The target is a YqcC family protein from Anaerobiospirillum.

Target sequence: MSKHHQHKKQHDRKAIAEHLQQLEDELHALELWGGSAKRPSDQVLAQLSPMGINEIEFHEWLEYVLVERFRELLEQELPLPDYMLVHTYAQEVYRGEWGKYRKLIGILQELDKLISIREAEQK

Starting minibinder sequence: MDEENMTPEELKKELKKLEKQMKDIEKEIKKLKASGGDNQQEIDNLFFAYIYYGALYLRTLRLYKRFQ

A model of the two together, with the target as the first chain:
Amino acid sequence: MSKHHQHKKQHDRKAIAEHLQQLEDELHALELWGGSAKRPSDQVLAQLSPMGINEIEFHEWLEYVLVERFRELLEQELPLPDYMLVHTYAQEVYRGEWGKYRKLIGILQELDKLISIREAEQK
Amino acid sequence: MDEENMTPEELKKELKKLEKQMKDIEKEIKKLKASGGDNQQEIDNLFFAYIYYGALYLRTLRLYKRFQ
């Protein structure tokens, strides 16, 4: 077996928390972090179409759904999802502006890799 | 496959397929929440799968609108 091989994968919870902070920091740098005062209602956030034509922007979904949910799971030591592919959505939302949002998309790509341990083998 | 090579009819069919997949995920999430069981990880997995299909839907819709 190799050092990259085989063992049951577990989430690197410390790296995930670090990348959630990087995501928050980048949202601040882009002037997109709203804070608790701008948080949409729970009814709005519970809708399963957070992008598209809904009332919330993708950066609001990142702050109030993704970051909040993962931080809750980390704090309560609950299981994390084992598959995530959010950076592809970010690429579509920011198509035409990838230069401005490249760092944000890159942070999301790293979070996707850290979360997506289902059946994956790292090489 | 690359949706950029699809005809408008193929894109419309793909949009309907993605809508159905997303609605099926919504229904399953509601069912799991109503069951009262300990299924929080599966609900989160389904929610993030919903986001993936949403990305495909937005891309497919953008391509389809080029023909309208």

All structures and binding effects described here are computed, not measured.

Predicted binding of the target after Leu58Asp remains comparable to that of the starting design. Leu58, on the binder's second helix, rests against target Met51 and Tyr89, whereas aspartate only grazes Tyr89. Elsewhere, binder Tyr50 picks up target Met51 while contacts with target Leu48 disappear. The leucine seems dispensable here, and the starting design stays as the template, the best design so far, from which each mutant is made.

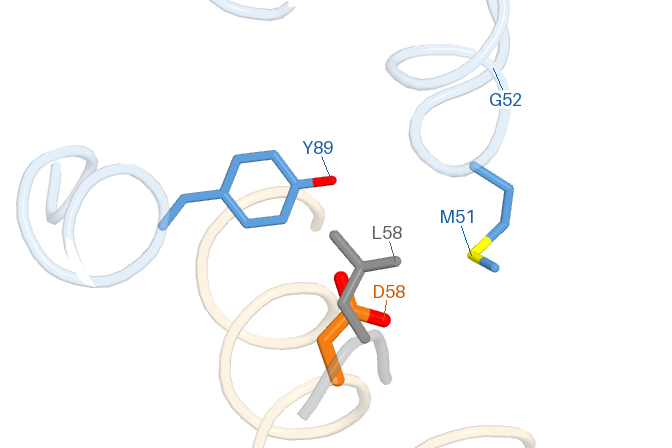
Leu58Asp near target Met51 and Tyr89, with the old side chain gray, the new one orange and target residues blue. Here and below, any dashes link polar atoms that lie close in one sampled model; the discussion ignores those that don't recur across predictions.

The summary for Gln41Leu/Asp44Ala/Asn45Arg is a large predicted setback. In the template's second helix, Gln41 and Asn45 hydrogen-bond to the target backbone at Leu80 and Asp82, and Asp44 forms a salt bridge with target Arg69. The mutant cannot be placed reliably on the target. Replacing these polar groups is a plausible cause, though no single mutation can be blamed.

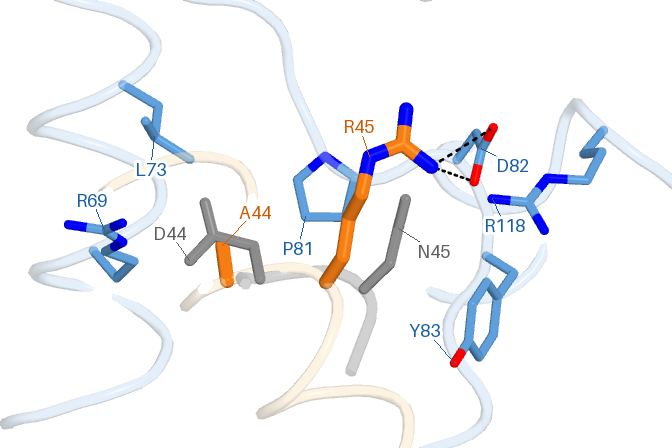
Asn45Arg and Asp44Ala near target Arg69, Pro81 and Asp82.

Once Asn45Tyr is in the sequence, affinity is expected to be lower. The binder's asparagine lies against target Pro81 while bonding to the backbone of Asp82, and tyrosine leaves no dependable binding mode. A compact amide probably suits this exposed backbone better than a bulky ring.

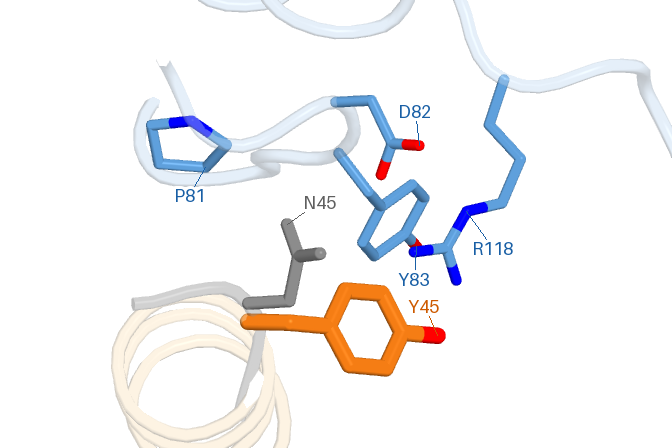
Asn45Tyr beside target Pro81, Asp82 and Tyr83.

Gln40Ser/Asp44Thr, applied to the template, yields a looser predicted binder. Binder Gln40 hydrogen-bonds to the backbone of target Pro79, and binder Asp44 pairs with target Arg69. The mutant's placement is uncertain, but serine has less reach than glutamine and threonine has no charge, so either interaction could suffer.

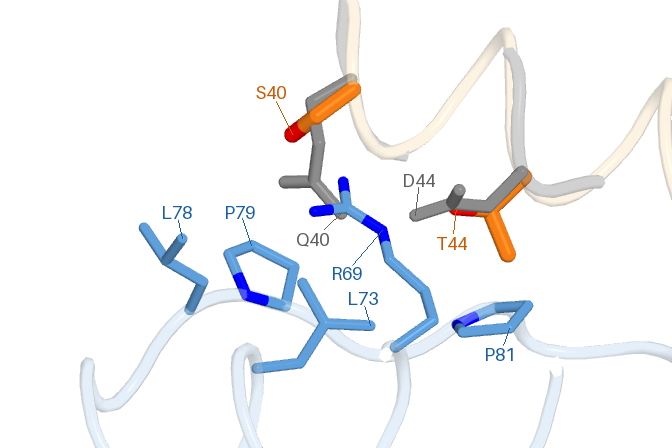
Asp44Thr and Gln40Ser overlaid on the template's pose, near target Arg69, Pro79 and Pro81.

Modelled binding deteriorates after Phe48Gly. Binder Phe48, midway along the second helix, sits in a hydrophobic pocket formed by target Trp61, Phe70, Pro81, Met84 and Val86. No convincing complex emerges with glycine, which would leave the pocket empty and may also destabilize the helix.

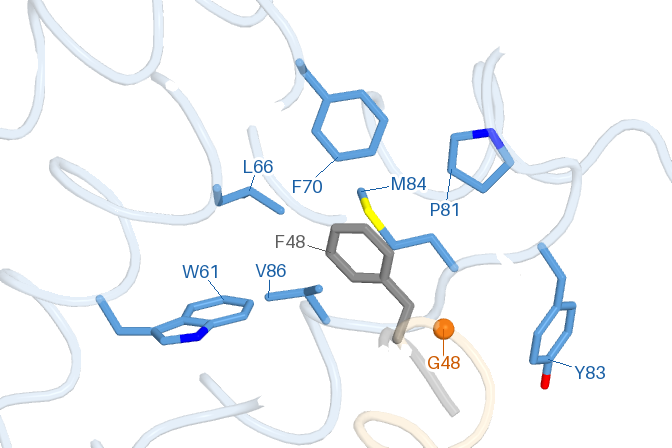
Phe48Gly among target Trp61, Phe70, Pro81, Met84 and Val86.

For Asp44Glu/Phe48Leu/Tyr50Arg, the prediction is a large setback. These mutations lengthen the acid facing target Arg69, take the ring out of the pocket, and put a charge where binder Tyr50 meets target Leu48 and Ser49. The new contacts cannot be assigned with confidence, and the three effects cannot be separated.

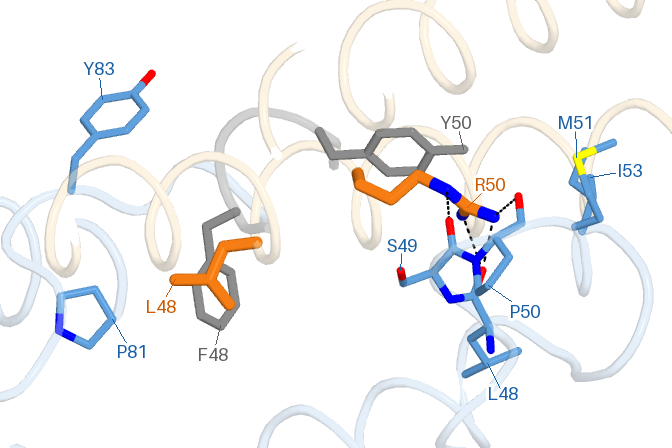
Phe48Leu and Tyr50Arg near target Leu48, Ser49, Pro50 and Pro81.

With Phe48Val in the sequence, predicted affinity is lower. Valine is hydrophobic, yet the binder again finds no reliable position. This suggests that the pocket needs the size and flat shape of phenylalanine as well as its nonpolar character. Valine's branching near the backbone is also unfavorable in helices.

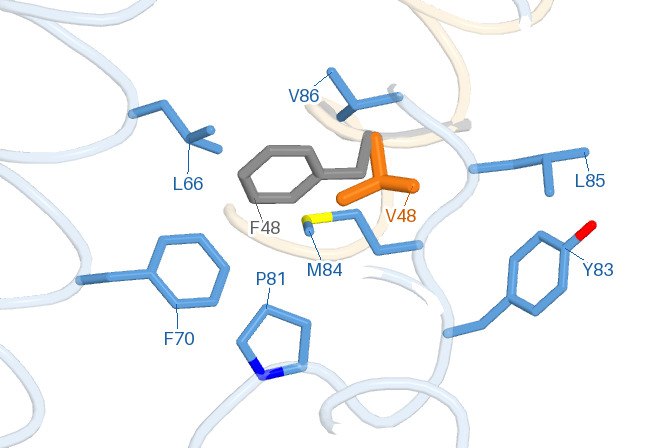
Phe48Val among target Leu66, Phe70, Met84 and Val86.

Glu26Arg/Phe47Asn/Phe48Arg yields a much looser binder in the prediction. In the template, Glu26 on the first helix touches target Leu48, and Phe47 on the second covers target Leu48, Trp61 and Val65. The mutant, whose bound arrangement is unresolved, reverses a charge and makes two aromatic positions polar. Burying arginine in the hydrophobic pocket would probably be costly, although that mutation is not tested alone.

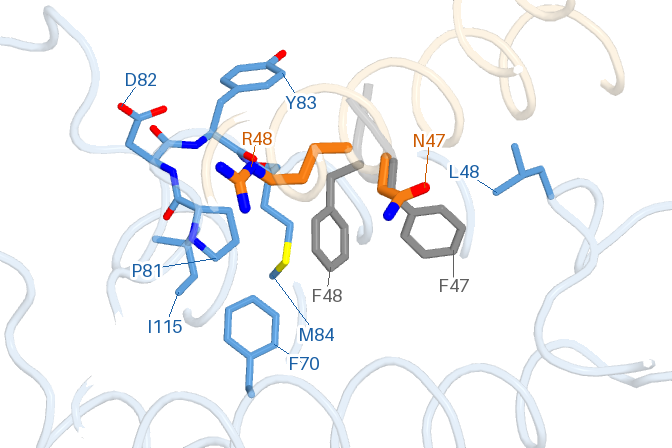
Phe48Arg and Phe47Asn overlaid on the template's pose, near target Leu48, Phe70 and Met84.

Predicted binding improves after Ala49Leu. Neither side chain at this second-helix position makes a steady target contact, although neighboring binder Phe48 trades target Trp61 for Leu66. The contacts do not clearly explain the gain, which might reflect a small change in how the helix sits. This mutant becomes the template.

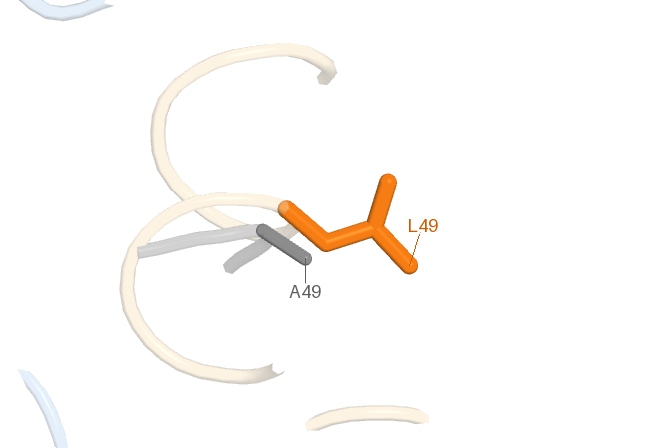
Ala49Leu, with no target residue close enough to be drawn.

Ile29Val/Asp44Glu amounts to a predicted setback. Binder Ile29, on the first helix, has no steady contact in this template, and valine only brushes target Leu48. Glutamate keeps the salt bridge to target Arg69 but lies against Arg69 and Leu73 instead of Pro81. Preserving the charge pair is therefore not enough in this combination.

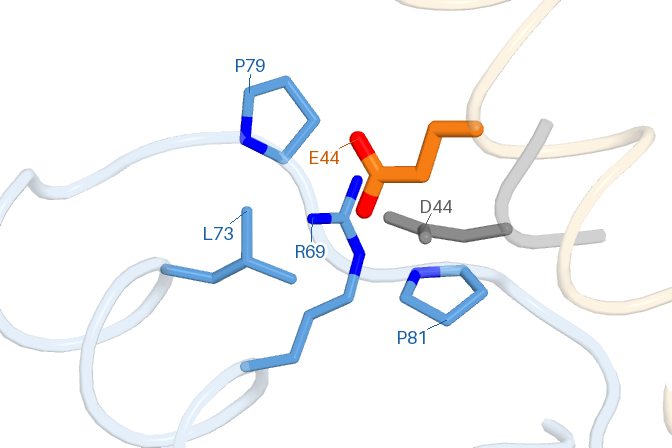
Asp44Glu near target Arg69, Leu73 and Pro81.

Once Asp44Met is in place, computed affinity is lower. Methionine touches target Arg69 and Pro81 but cannot form the salt bridge, and binder Gln41 and Asn45 lose their packing against target Pro79 and Pro81, respectively. A likely cost is that the arginine is left without an acidic partner on the binder.

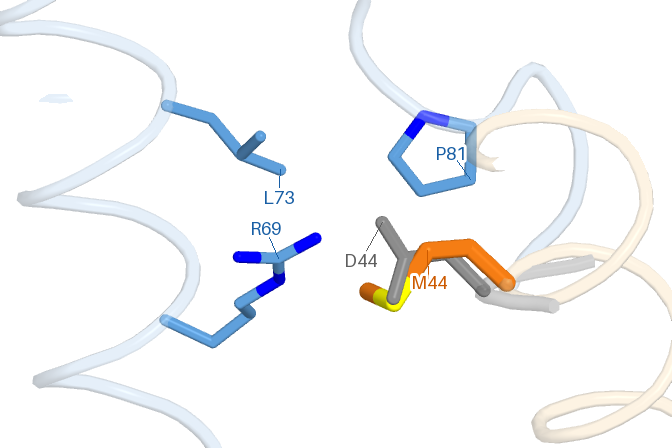
Asp44Met near target Arg69, Leu73 and Pro81.

Applied to the template, Ile29Met/Phe47Glu yields a far looser predicted binder. Binder Ile29 has no steady contact to lose, whereas Phe47 lies against target Pro50, Trp61 and Val65. No trustworthy complex is found. Glutamate removes that aromatic surface and adds a negative charge one helical turn from binder Asp44, which may be unfavorable, but the methionine could also contribute.

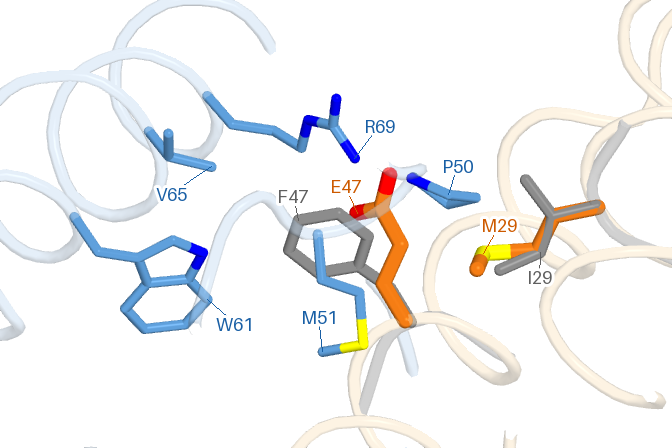
Phe47Glu and Ile29Met overlaid on the template's pose, near target Pro50, Trp61, Val65 and Arg69.

Binding is predicted to deteriorate after Leu49Ala/Leu61Lys. Neither position touches the target steadily, before or after, yet binder Phe47, Phe48 and Ala55 lose contact with target Trp61, Val86 and Thr88, respectively. Binder Arg62 gains packing against target Glu92, while binder Arg66 comes near the like-charged target Arg95. The result fits the earlier benefit of Leu49, though the lysine may share the blame.

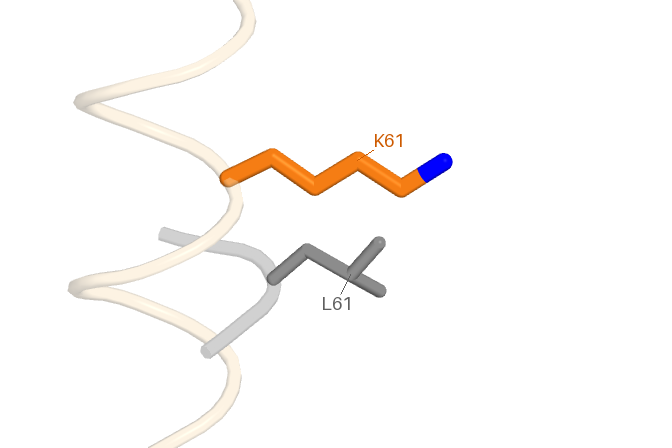
Leu61Lys, with no target residue near enough to appear.

The summary for Gln40Ile/Asn45Met/Phe48Tyr is a large computed setback, with no well-defined bound position. Binder Gln40 only skims target Arg69 and Leu73 in this template, so the other mutations are the likelier causes. Methionine cannot reproduce the hydrogen bond from binder Asn45 to the backbone of target Asp82, and tyrosine would bring a hydroxyl into the nonpolar pocket.

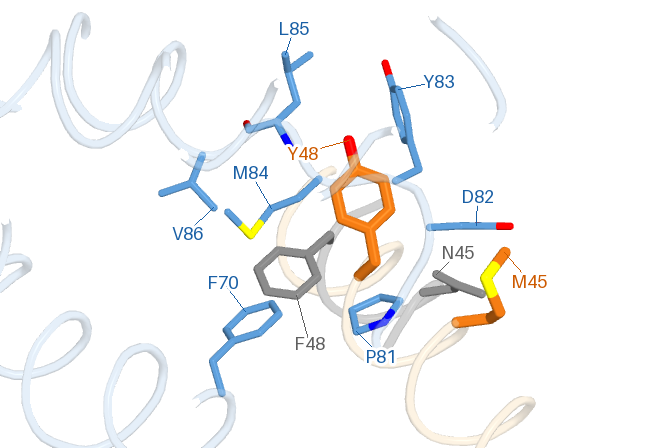
Phe48Tyr and Asn45Met near target Phe70, Pro81, Asp82 and Met84.

Once Gly54Ala/Leu56Gln is in the sequence, affinity is expected to be higher. Binder Gly54 hardly reaches target Tyr89, while alanine sets a methyl group against it and should also steady the second helix. Position 56 has no steady target contact either way, although glutamine may suit the binder's surface. Either mutation could contribute, and both enter the template.

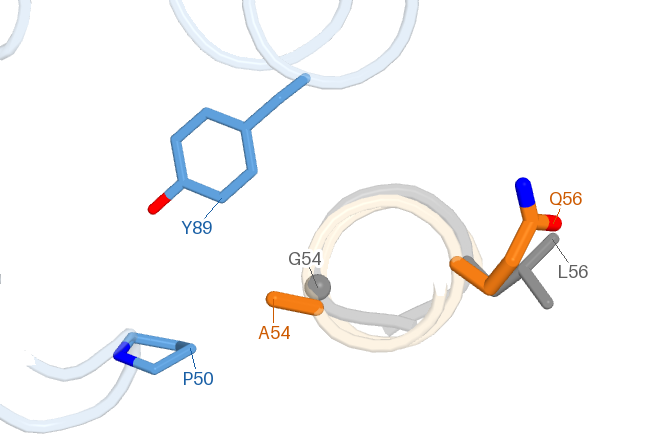
Gly54Ala and Leu56Gln with target Pro50 and Tyr89.

Tyr50Leu yields a binder predicted to be equivalent to the template. The tyrosine makes only glancing contact with target Ser49, whereas leucine settles against target Pro50, and binder Met22 gains contact with target Met51. These added contacts bring no clear benefit, so the template keeps Tyr50.

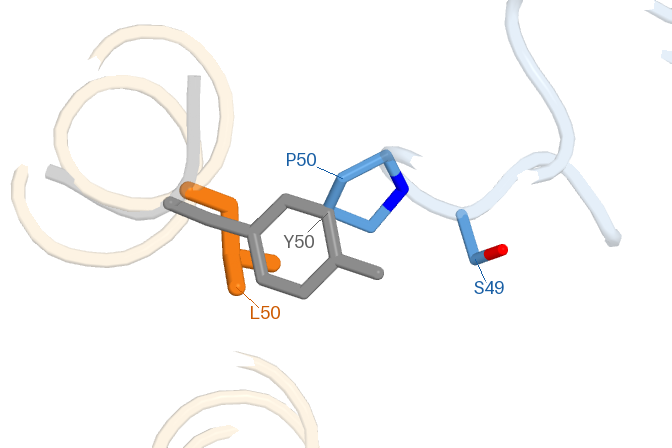
Tyr50Leu beside target Ser49 and Pro50.

Modelled binding deteriorates sharply after Gln41Tyr/Ala55Met. Binder Tyr41 lies against target Pro79 and Leu80 and hydrogen-bonds to Asp82, but the glutamine's bond to the Leu80 backbone is gone. Binder Met55 touches target Tyr89, where alanine touches both Thr88 and Tyr89. The binder shifts, and its Gln40, Ala54 and Leu58 lose contacts with target Pro79, Tyr89 and Glu92, respectively. One or both larger side chains may prevent a close fit.

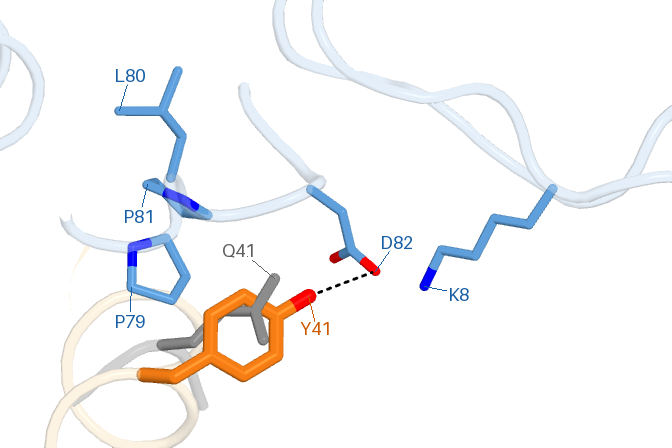
Gln41Tyr near target Pro79, Leu80 and Asp82.

For Asp44Met/Phe47Glu/Tyr52Ala, the prediction is an improvement, and all three mutations are kept. Binder Met44 gives up the salt bridge and lies against target Arg69, Leu73 and Pro81. Binder Glu47 takes over the pairing with Arg69 and touches target Pro50 and Met51, replacing the phenylalanine's contact with Trp61. Binder Ala52 still meets target Leu85. Binder Asn45 and Leu49 gain contacts with target Tyr83, while binder Gln40 and Gln41 release target Pro79.

Recall that Asp44Met fares worse alone, and Phe47Glu far worse alongside Ile29Met. Together they may work because Arg69 keeps a single acidic partner while methionine adds nonpolar packing. This remains an inference, since Tyr52Ala comes with them and the template has changed in between.

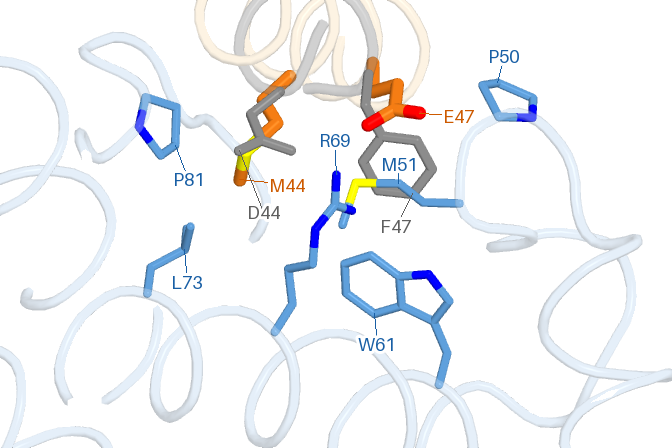
Asp44Met and Phe47Glu near target Pro50, Met51, Arg69 and Leu73.

This mutant is the best design overall, with a confidently modelled interface and far better predicted binding than the start. It carries Asp44Met/Phe47Glu/Ala49Leu/Tyr52Ala/Gly54Ala/Leu56Gln.

Final sequence: MDEENMTPEELKKELKKLEKQMKDIEKEIKKLKASGGDNQQEIMNLEFLYIAYAAQYLRTLRLYKRFQ

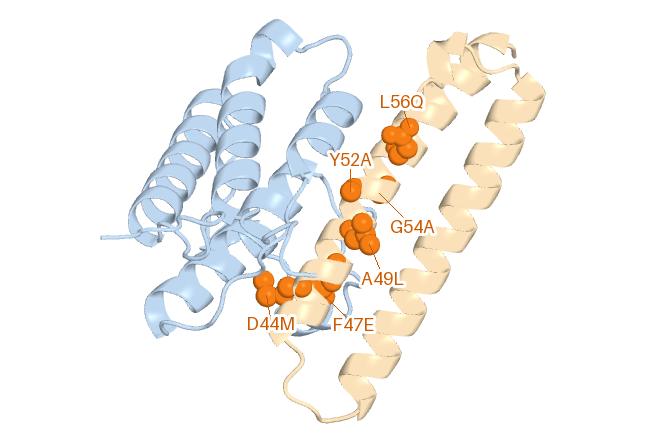
The final complex, with the target pale blue, the binder pale orange and side chains that differ from the start as orange spheres.

The predictions favor an interface carried by the binder's second helix, with Phe48 in the pocket lined by target Leu66, Phe70, Pro81, Met84 and Val86. Beside it, they favor amides at binder positions 41 and 45 to bond with the target backbone, and one acid facing target Arg69, best supplied here by Glu47 together with Met44 and Ala52. Farther along, the best design sets nonpolar Ile51 and small Ala54 and Ala55 against target Tyr89, and pairs Arg62 with target Glu92, although positions 51 and 62 are never varied. Leucine is preferred to alanine at binder position 49, while positions 50 and 58 tolerate some change.

The predictions disfavor smaller or more polar replacements for binder Phe48, bulky residues at position 45, and leaving target Arg69 without an acidic partner. With less certainty, because the mutations come in groups, they also argue against added bulk at binder positions 41 and 55, and against acids at both 44 and 47.